Recognition of a DUF4440 protein by a nanobody

A histidine stands on a helix near the amino terminus of the target, a DUF4440 domain-containing protein from Actinomycetes. Its imidazole ring offers a binder both a flat surface and a hydrogen-bonding partner. Around it lie serines, leucines, acidic residues and the start of a strand.

The target sequence is MPDRHSDEQHILSLEDLRYEAVLSSDFDAFAELCHEELVYAHSNGERDDLRGYVDKCRQGVYVYHRIDHPVDQVKILGDIALVLGEMQAELTIRGTRTELDNSALAVWIRVGTSWKLLAYQPTPKPVKAALGQRGPTASAGSTP

The starting nanobody is EVQLVESGGGLVQAGGSLRLSCVASGITSSREIMAWYRQPPGNERDWVATIFKKLTNYADSVKGRFTVSRDNAKNTLYLQMNSLEPEDTATYYCWDQSNNIWGQGTLVTVSS

The two are predicted to dock like this:
Amino acid sequence: MPDRHSDEQHILSLEDLRYEAVLSSDFDAFAELCHEELVYAHSNGERDDLRGYVDKCRQGVYVYHRIDHPVDQVKILGDIALVLGEMQAELTIRGTRTELDNSALAVWIRVGTSWKLLAYQPTPKPVKAALGQRGPTASAGSTP
Amino acid sequence: EVQLVESGGGLVQAGGSLRLSCVASGITSSREIMAWYRQPPGNERDWVATIFKKLTNYADSVKGRFTVSRDNAKNTLYLQMNSLEPEDTATYYCWDQSNNIWGQGTLVTVSS
């Protein structure tokens, strides 16, 4: 039977699926991947429960156009899995196009035989300063 | 009682194609997360592909060559394998997350 290696691979596949669900506007699929007690945090400090986040997505409050979510590490401790990585996105929030560049923690919990998304916490990354490069970055700001 | 039975494995030359089937008894819903795994001889079982509703994803080693799909009317999960390589040689298993049930496996041998 599978062990920690297979569990990590499964968690990674679930991370991909939850992001693909919101990108493809399959919010029923997203909700089914989540624990009913989901805490979904946003980089502006607001928090939604599952219904609140899904309702906002269905209403077009959040419309995702691109999400890159490289994973740095998966830690599995019993029935808890931590996914440490990044979330870089282009989205429209209440009609305004914006970009996100966050570090991210996702928490998955095993319920019976299934893993469910229990928590998501982004943290905005600092704007990178131009470093002692002789060139290109002295005048340029970047979008947050 | 839920059971999964894989079929369609066999010997194929490199560059060839195979389609694996996984027939489920007692399963009636596309709401279940199902996956294909493979175990190369003497190695750990590795993930290949997952399907959930219309959503699919794949291990990097098989992207663009393998396609997972399901036919709910037949309670069957499929894995279409194209451009097979000797490194794809393995016993292939289907898996149902909701019931934590594995099939018995079907052997795929890709000769050079």

Numbering runs sequentially along each chain, with no antibody scheme. All structures here are computed, and every reported effect rests on a model's assessment of the interface, not on measurement.

At the outset, the binder's CDR3 meets that histidine, His10, along with target Thr113 and Ser114. CDR2 reaches from target Ser13 and Leu17 to Ala29, Glu32 and Leu33, while the framework lies along the amino-terminal end. Mutations are always in the binder, and each design is built on and compared with the running best, initially the starting nanobody.

The first design combines L55V, W95Y and N99S. In CDR2, Leu55 rests against target Ala21; in CDR3, Trp95 lies against His10 and Asn99 grazes Thr113. The design ranks far worse. The binder shifts to a different pose, with Val55 against Leu17 and Glu20, and neither Tyr95 nor Ser99 keeps a stable contact. Losing the indole beside His10 may matter, but the mutations cannot be separated.

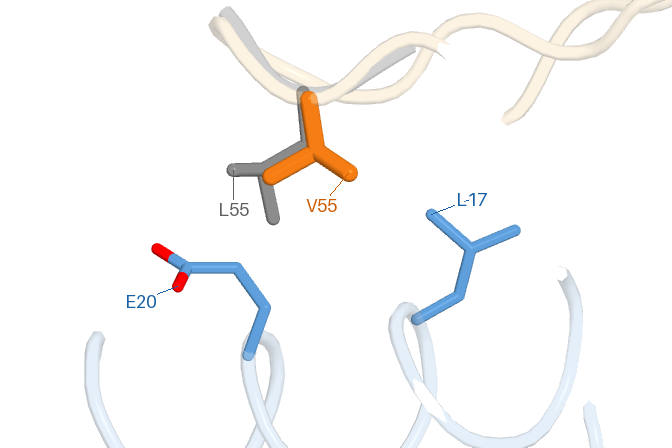
L55V near target Leu17 and Glu20, with the old binder laid onto the new pose; in close-ups the old side chain is gray, the new one orange and target residues blue. Here and below, any dashes link polar atoms that lie close in one sampled model; the text follows the consensus of the predictions, so the two can differ.

F52S changes the CDR2 phenylalanine that covers target Ala29, Glu32 and Leu33. By the model, the design is far less likely to bind. No reliable pose emerges, probably because a small polar serine cannot cover the nonpolar surface that the ring buries.

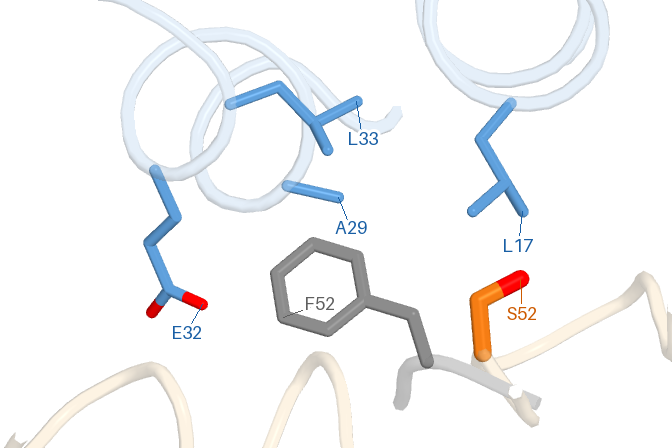
F52S with target Leu17, Ala29, Glu32 and Leu33.

L55Y and Q97F replace the leucine beside target Ala21 and the CDR3 glutamine that hydrogen-bonds to His10 and Ser114. The pair is predicted to be strongly deleterious, and the model cannot place the binder with confidence. A phenyl ring cannot make the glutamine's side-chain hydrogen bonds, though the bulk of Tyr55 could also contribute.

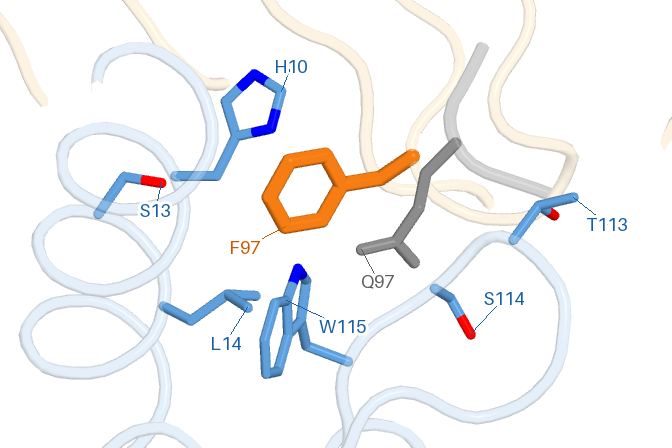
Q97F with target His10, Ser13, Leu14, Thr113, Ser114 and Trp115.

Next come F52R, L55I and N100G. Phe52 and Leu55 occupy the stretch from target Ala21 to Leu33, and Asn100 in CDR3 touches Thr113. This design also ranks far worse, with no dependable pose. Arginine might seem a partner for Glu32, but it would put a charge over Ala29 and Leu33, which is one plausible cause.

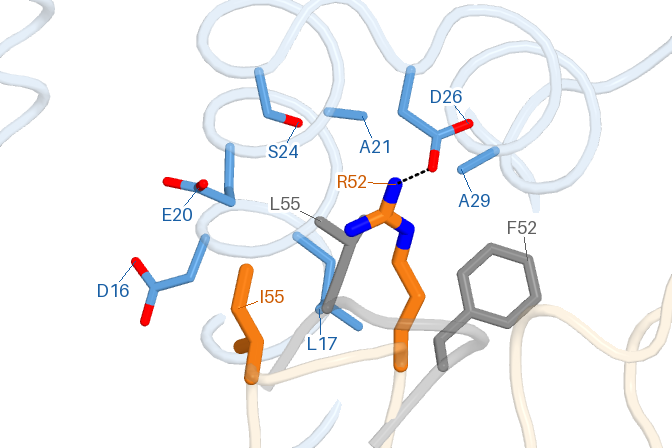
F52R and L55I with target Asp16, Leu17, Glu20, Ala21, Ser24, Asp26 and Ala29.

K53I, N57W and S98Y alter a set of polar residues. Lys53 forms a salt bridge with target Glu32, Asn57 hydrogen-bonds to the backbone of Ser13, and the backbone of Ser98 bonds to Thr113. The design is predicted to bind much worse, and its pose is uncertain. Either the missing positive charge or crowding by the new rings could be responsible.

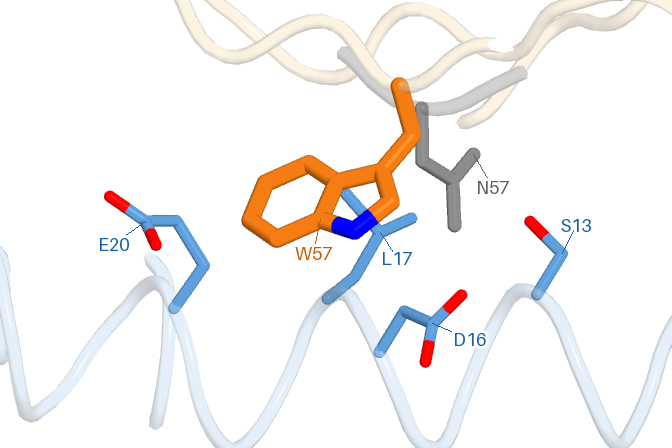
N57W with target Ser13, Asp16, Leu17 and Glu20.

Q97E exchanges amide for carboxylate in the residue bonded to target His10, Ser114 and Thr113. It is predicted to be beneficial, and Glu97 enters the running best. The glutamate keeps the bonds to His10 and Thr113, lies against His10 and Ser114, and trades the Ser114 hydrogen bond for one to the backbone of Trp115. Binder Asn57 also gains contact with Asp16. A carboxylate is a strong acceptor, which probably suits a site where an imidazole and a backbone NH can donate.

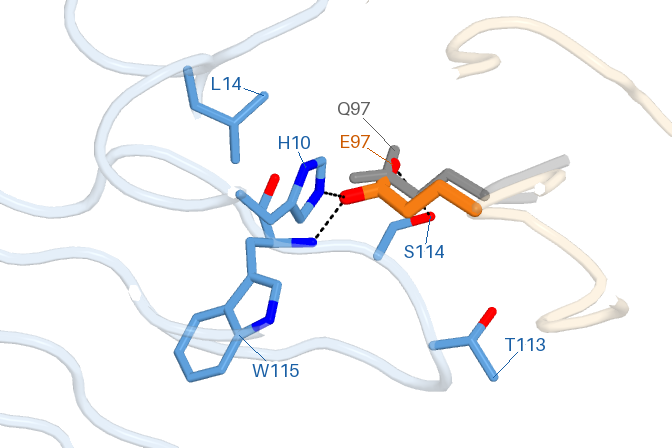
Q97E with target His10, Leu14, Thr113, Ser114 and Trp115.

F52Y adds a hydroxyl to the ring over target Ala29, Glu32 and Leu33, while S98G removes the side chain of a residue bonded to Thr113 through its backbone. The result ranks far worse. Tyr52 hydrogen-bonds to Glu32 and the Ala29 backbone, and Gly98 keeps its backbone bond, but binder Glu97 loses its bond to His10. The tyrosine may displace the binder, or the glycine may loosen CDR3; new hydrogen bonds alone do not ensure a better interface.

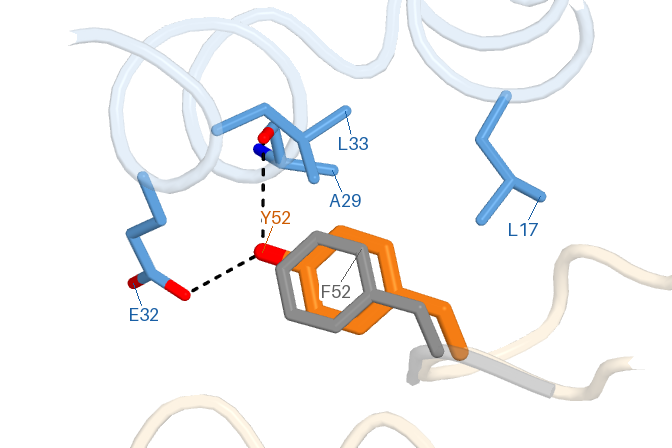
F52Y with target Leu17, Ala29, Glu32 and Leu33.

N57H replaces the CDR2 asparagine that now hydrogen-bonds to target Asp16 and the Ser13 backbone and touches Leu17. The model finds this design less likely to bind. His57 retains only contact with Asp16, without hydrogen bonds, suggesting that a ring fits poorly this close to the helix.

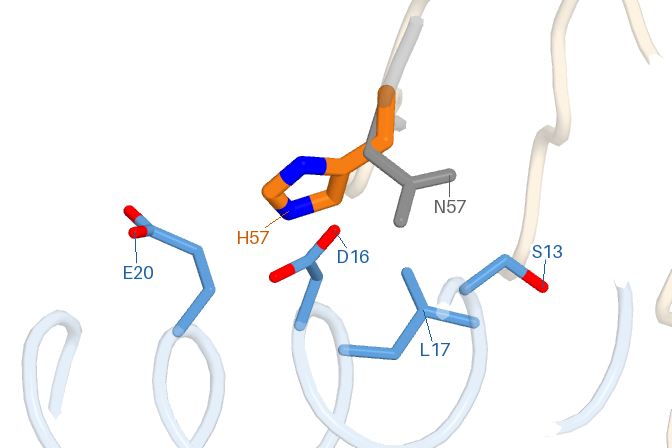
N57H with target Ser13, Asp16, Leu17 and Glu20.

W95V shrinks the residue lying against target His10. The mutation is predicted to be strongly deleterious. Val95 makes no lasting contact, and the losses spread: framework Tyr37 leaves target Ser6, framework Asp46 loses its bond to His5, and Glu97 loses its backbone bond to Thr113. The large indole appears to help seat the whole binder, consistent with the earlier tyrosine also losing touch with His10.

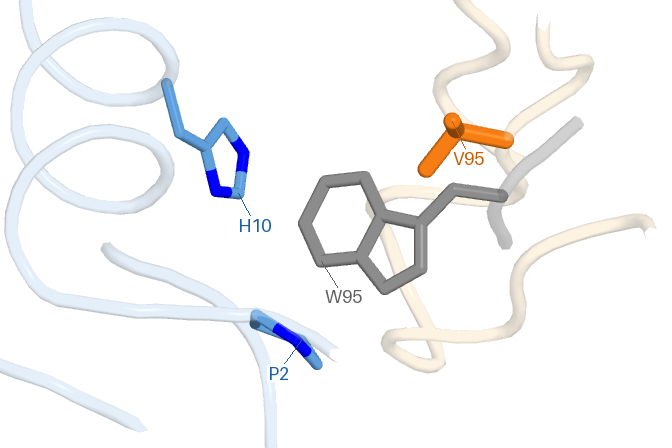
W95V with target Pro2 and His10.

The next design carries T50L, F52M and N100D. Thr50 in CDR2 hydrogen-bonds to target Ser13, Phe52 covers Ala29, Glu32 and Leu33, and Asn100 touches Thr113. It ranks worse. Met52 preserves the ring's contacts and Asp100 adds one with Met1, but Leu50 meets Leu17 instead of bonding to Ser13, and framework contacts with His5 and Ser6 disappear. The lost hydroxyl is a possible cause, though it is not tested alone.

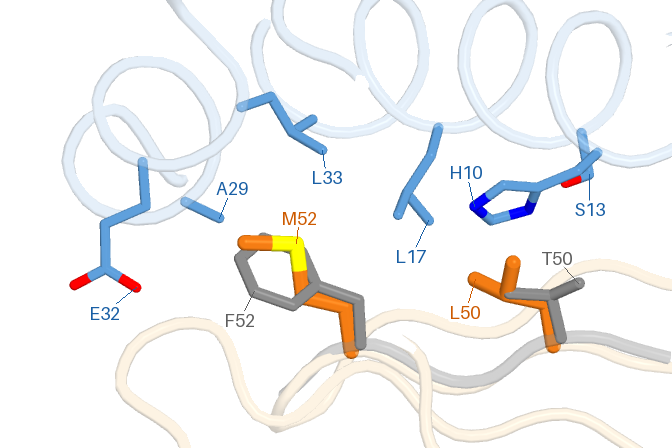
F52M and T50L with target His10, Ser13, Leu17, Ala29, Glu32 and Leu33.

I33Y, L55I and S98N are made together. Ile33 in CDR1 only brushes target His10, Leu14 and Leu33; Leu55 lies against Glu20 and Ala21; Ser98 bonds to Thr113. Predicted binding is much worse. Tyr33 contacts His10, Leu14 and Leu17 and bonds to Ser13, Ile55 adds Leu17, and Asn98 keeps the backbone bond. Yet binder Tyr37, Phe52 and Asn57 lose contact with Ser6, Glu32 and Ser13, respectively. The tyrosine may act as a wedge in the middle of the interface.

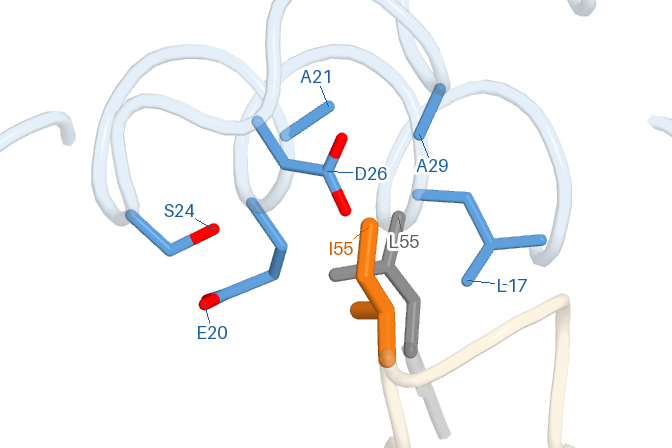
L55I with target Leu17, Glu20, Ala21, Ser24, Asp26 and Ala29.

F52L, N99R and N100S change the ring over target Ala29, Glu32 and Leu33 and the asparagines beside Thr113. The combination is predicted to be neutral, and the running best stands. Leu52 still covers Ala29 and Leu33, while Arg99 and Ser100 remain by Thr113. Binder Lys53 loses its salt bridge and Asn57 some contacts, but Arg31 gains packing with Glu32 and Leu55 with Ala29. Nonpolar bulk at position 52 seems to matter more than aromaticity.

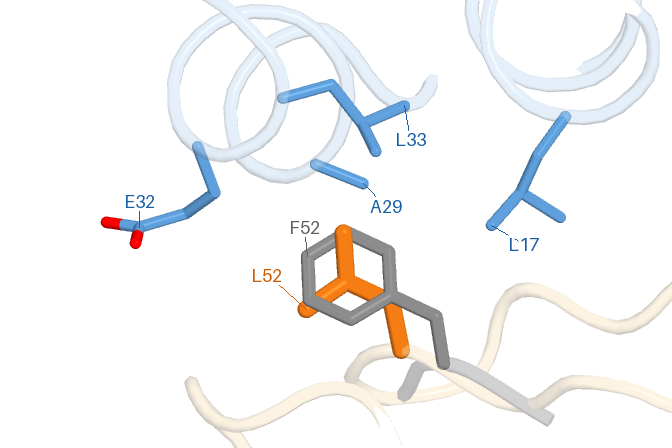
F52L with target Leu17, Ala29, Glu32 and Leu33.

I33V and N99H involve residues in marginal contact, Ile33 with target His10, Leu14 and Leu33, and Asn99 with Thr113. By the model the design is more likely to bind, and both mutations join the running best. Val33 settles against Leu14, while His99 still only skims Thr113. The smaller side chain may fit better, but these modest changes do not reveal which mutation helps.

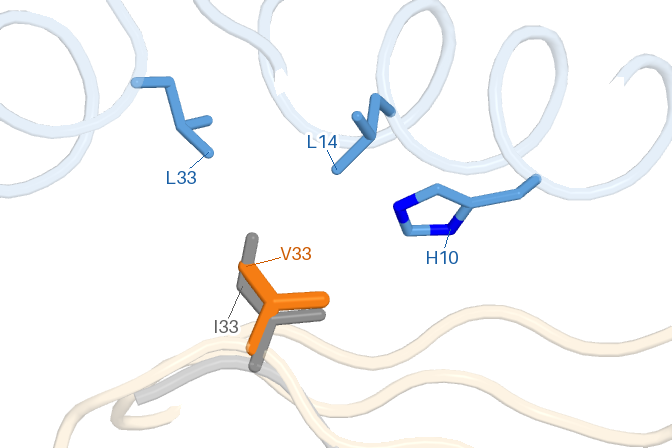
I33V with target His10, Leu14 and Leu33.

S98A removes the hydroxyl from the residue whose backbone bonds to target Thr113. The effect is predicted to be neutral, and serine is retained. Ala98 makes the same backbone bond, so the hydroxyl appears dispensable.

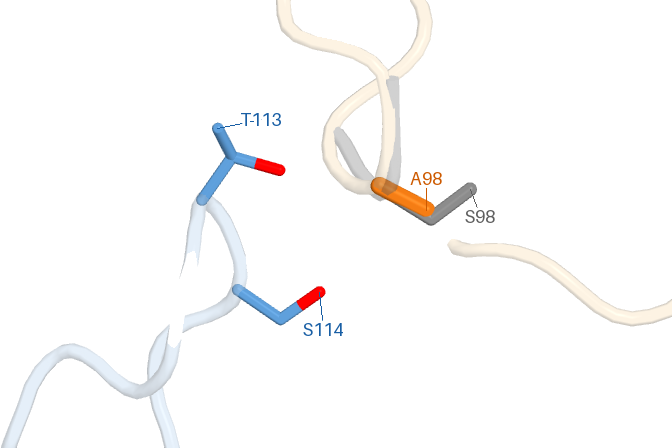
S98A with target Thr113 and Ser114.

T50D, K53Q and E97D alter the threonine bonded to target Ser13, the lysine paired with Glu32, and the glutamate linking His10 to Trp115. The design ranks far worse and yields no trustworthy pose. Aspartate may be too short to span His10 and Trp115. The other mutations also make CDR2 more negative opposite an acidic surface, so the cause remains open.

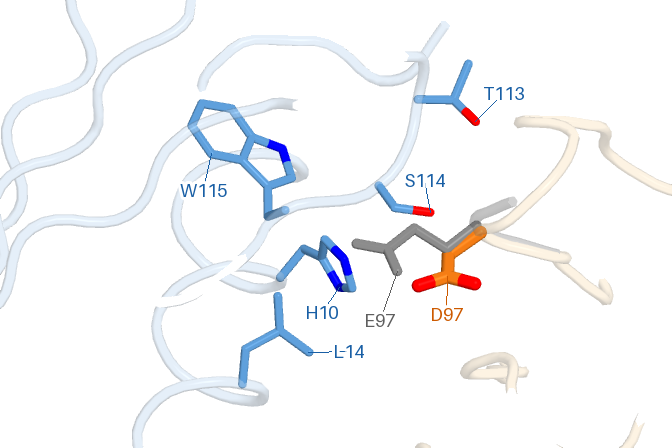
E97D with target His10, Leu14, Thr113, Ser114 and Trp115, the variant laid onto the earlier design's pose.

T28D and S30A change CDR1 residues with no persistent target contact, and N57S shortens the asparagine bonded to target Ser13 and Asp16. The design is predicted to bind better and becomes the running best. Ser57 lies against both residues and keeps the bond to Asp16, while Asp28 and Ala30 remain out of contact. Binder Leu55 gains Leu17, although Val33 leaves Leu14, Tyr37 leaves Ser6, and Lys53 packs less against Glu32. A small polar residue may suit position 57, but the contacts do not clearly explain the gain, and the CDR1 mutations may share in it.

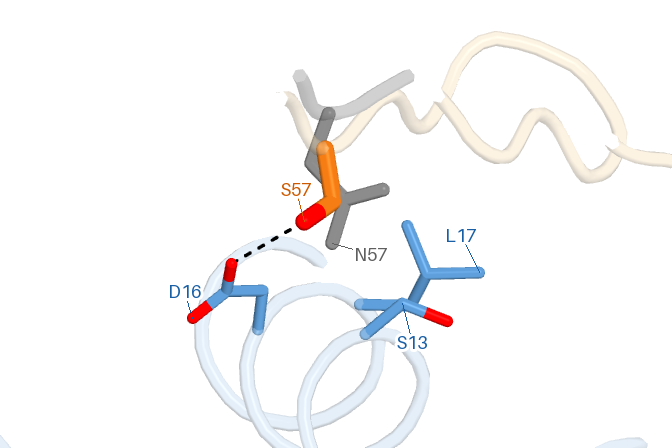
N57S with target Ser13, Asp16 and Leu17.

This design is the best overall. It carries T28D, S30A, I33V, N57S, Q97E and N99H, ranks far better than the starting nanobody, and has a confidently predicted interface.

Its sequence is EVQLVESGGGLVQAGGSLRLSCVASGIDSAREVMAWYRQPPGNERDWVATIFKKLTSYADSVKGRFTVSRDNAKNTLYLQMNSLEPEDTATYYCWDESHNIWGQGTLVTVSS

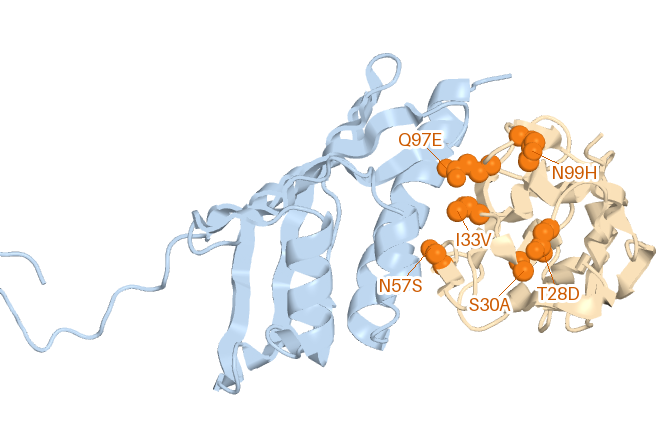
The final complex, with the target pale blue, the binder pale orange, and side chains that differ from the start as orange spheres.

The predictions favor a binder that holds target His10 with Trp95 and Glu97, a broad ring beside an acceptor long enough to reach the Trp115 backbone. They also favor a sizeable nonpolar residue at position 52, phenylalanine or possibly leucine, over target Ala29 and Leu33. Along the first helix, the favored arrangement has framework Asp46 and Trp47 at target His5 and Gln9, small hydrogen-bonding residues at positions 50 and 57 facing Ser13 and Asp16, and Leu55 over Leu17, Glu20 and Ala21. Lys53 complements target Glu32, although its salt bridge can be lost in a neutral design. Positions 98 to 100 line target Thr113, largely through backbone bonds, and accept some variation.

The clearest changes to avoid, according to the model, are a small residue at position 52 or 95 and a ring at 57. Tyrosine at 33, arginine or tyrosine at 52, phenylalanine or aspartate at 97, and replacements at 50, 53 or 55 are also suspect, but the evidence against them comes only from combined mutations.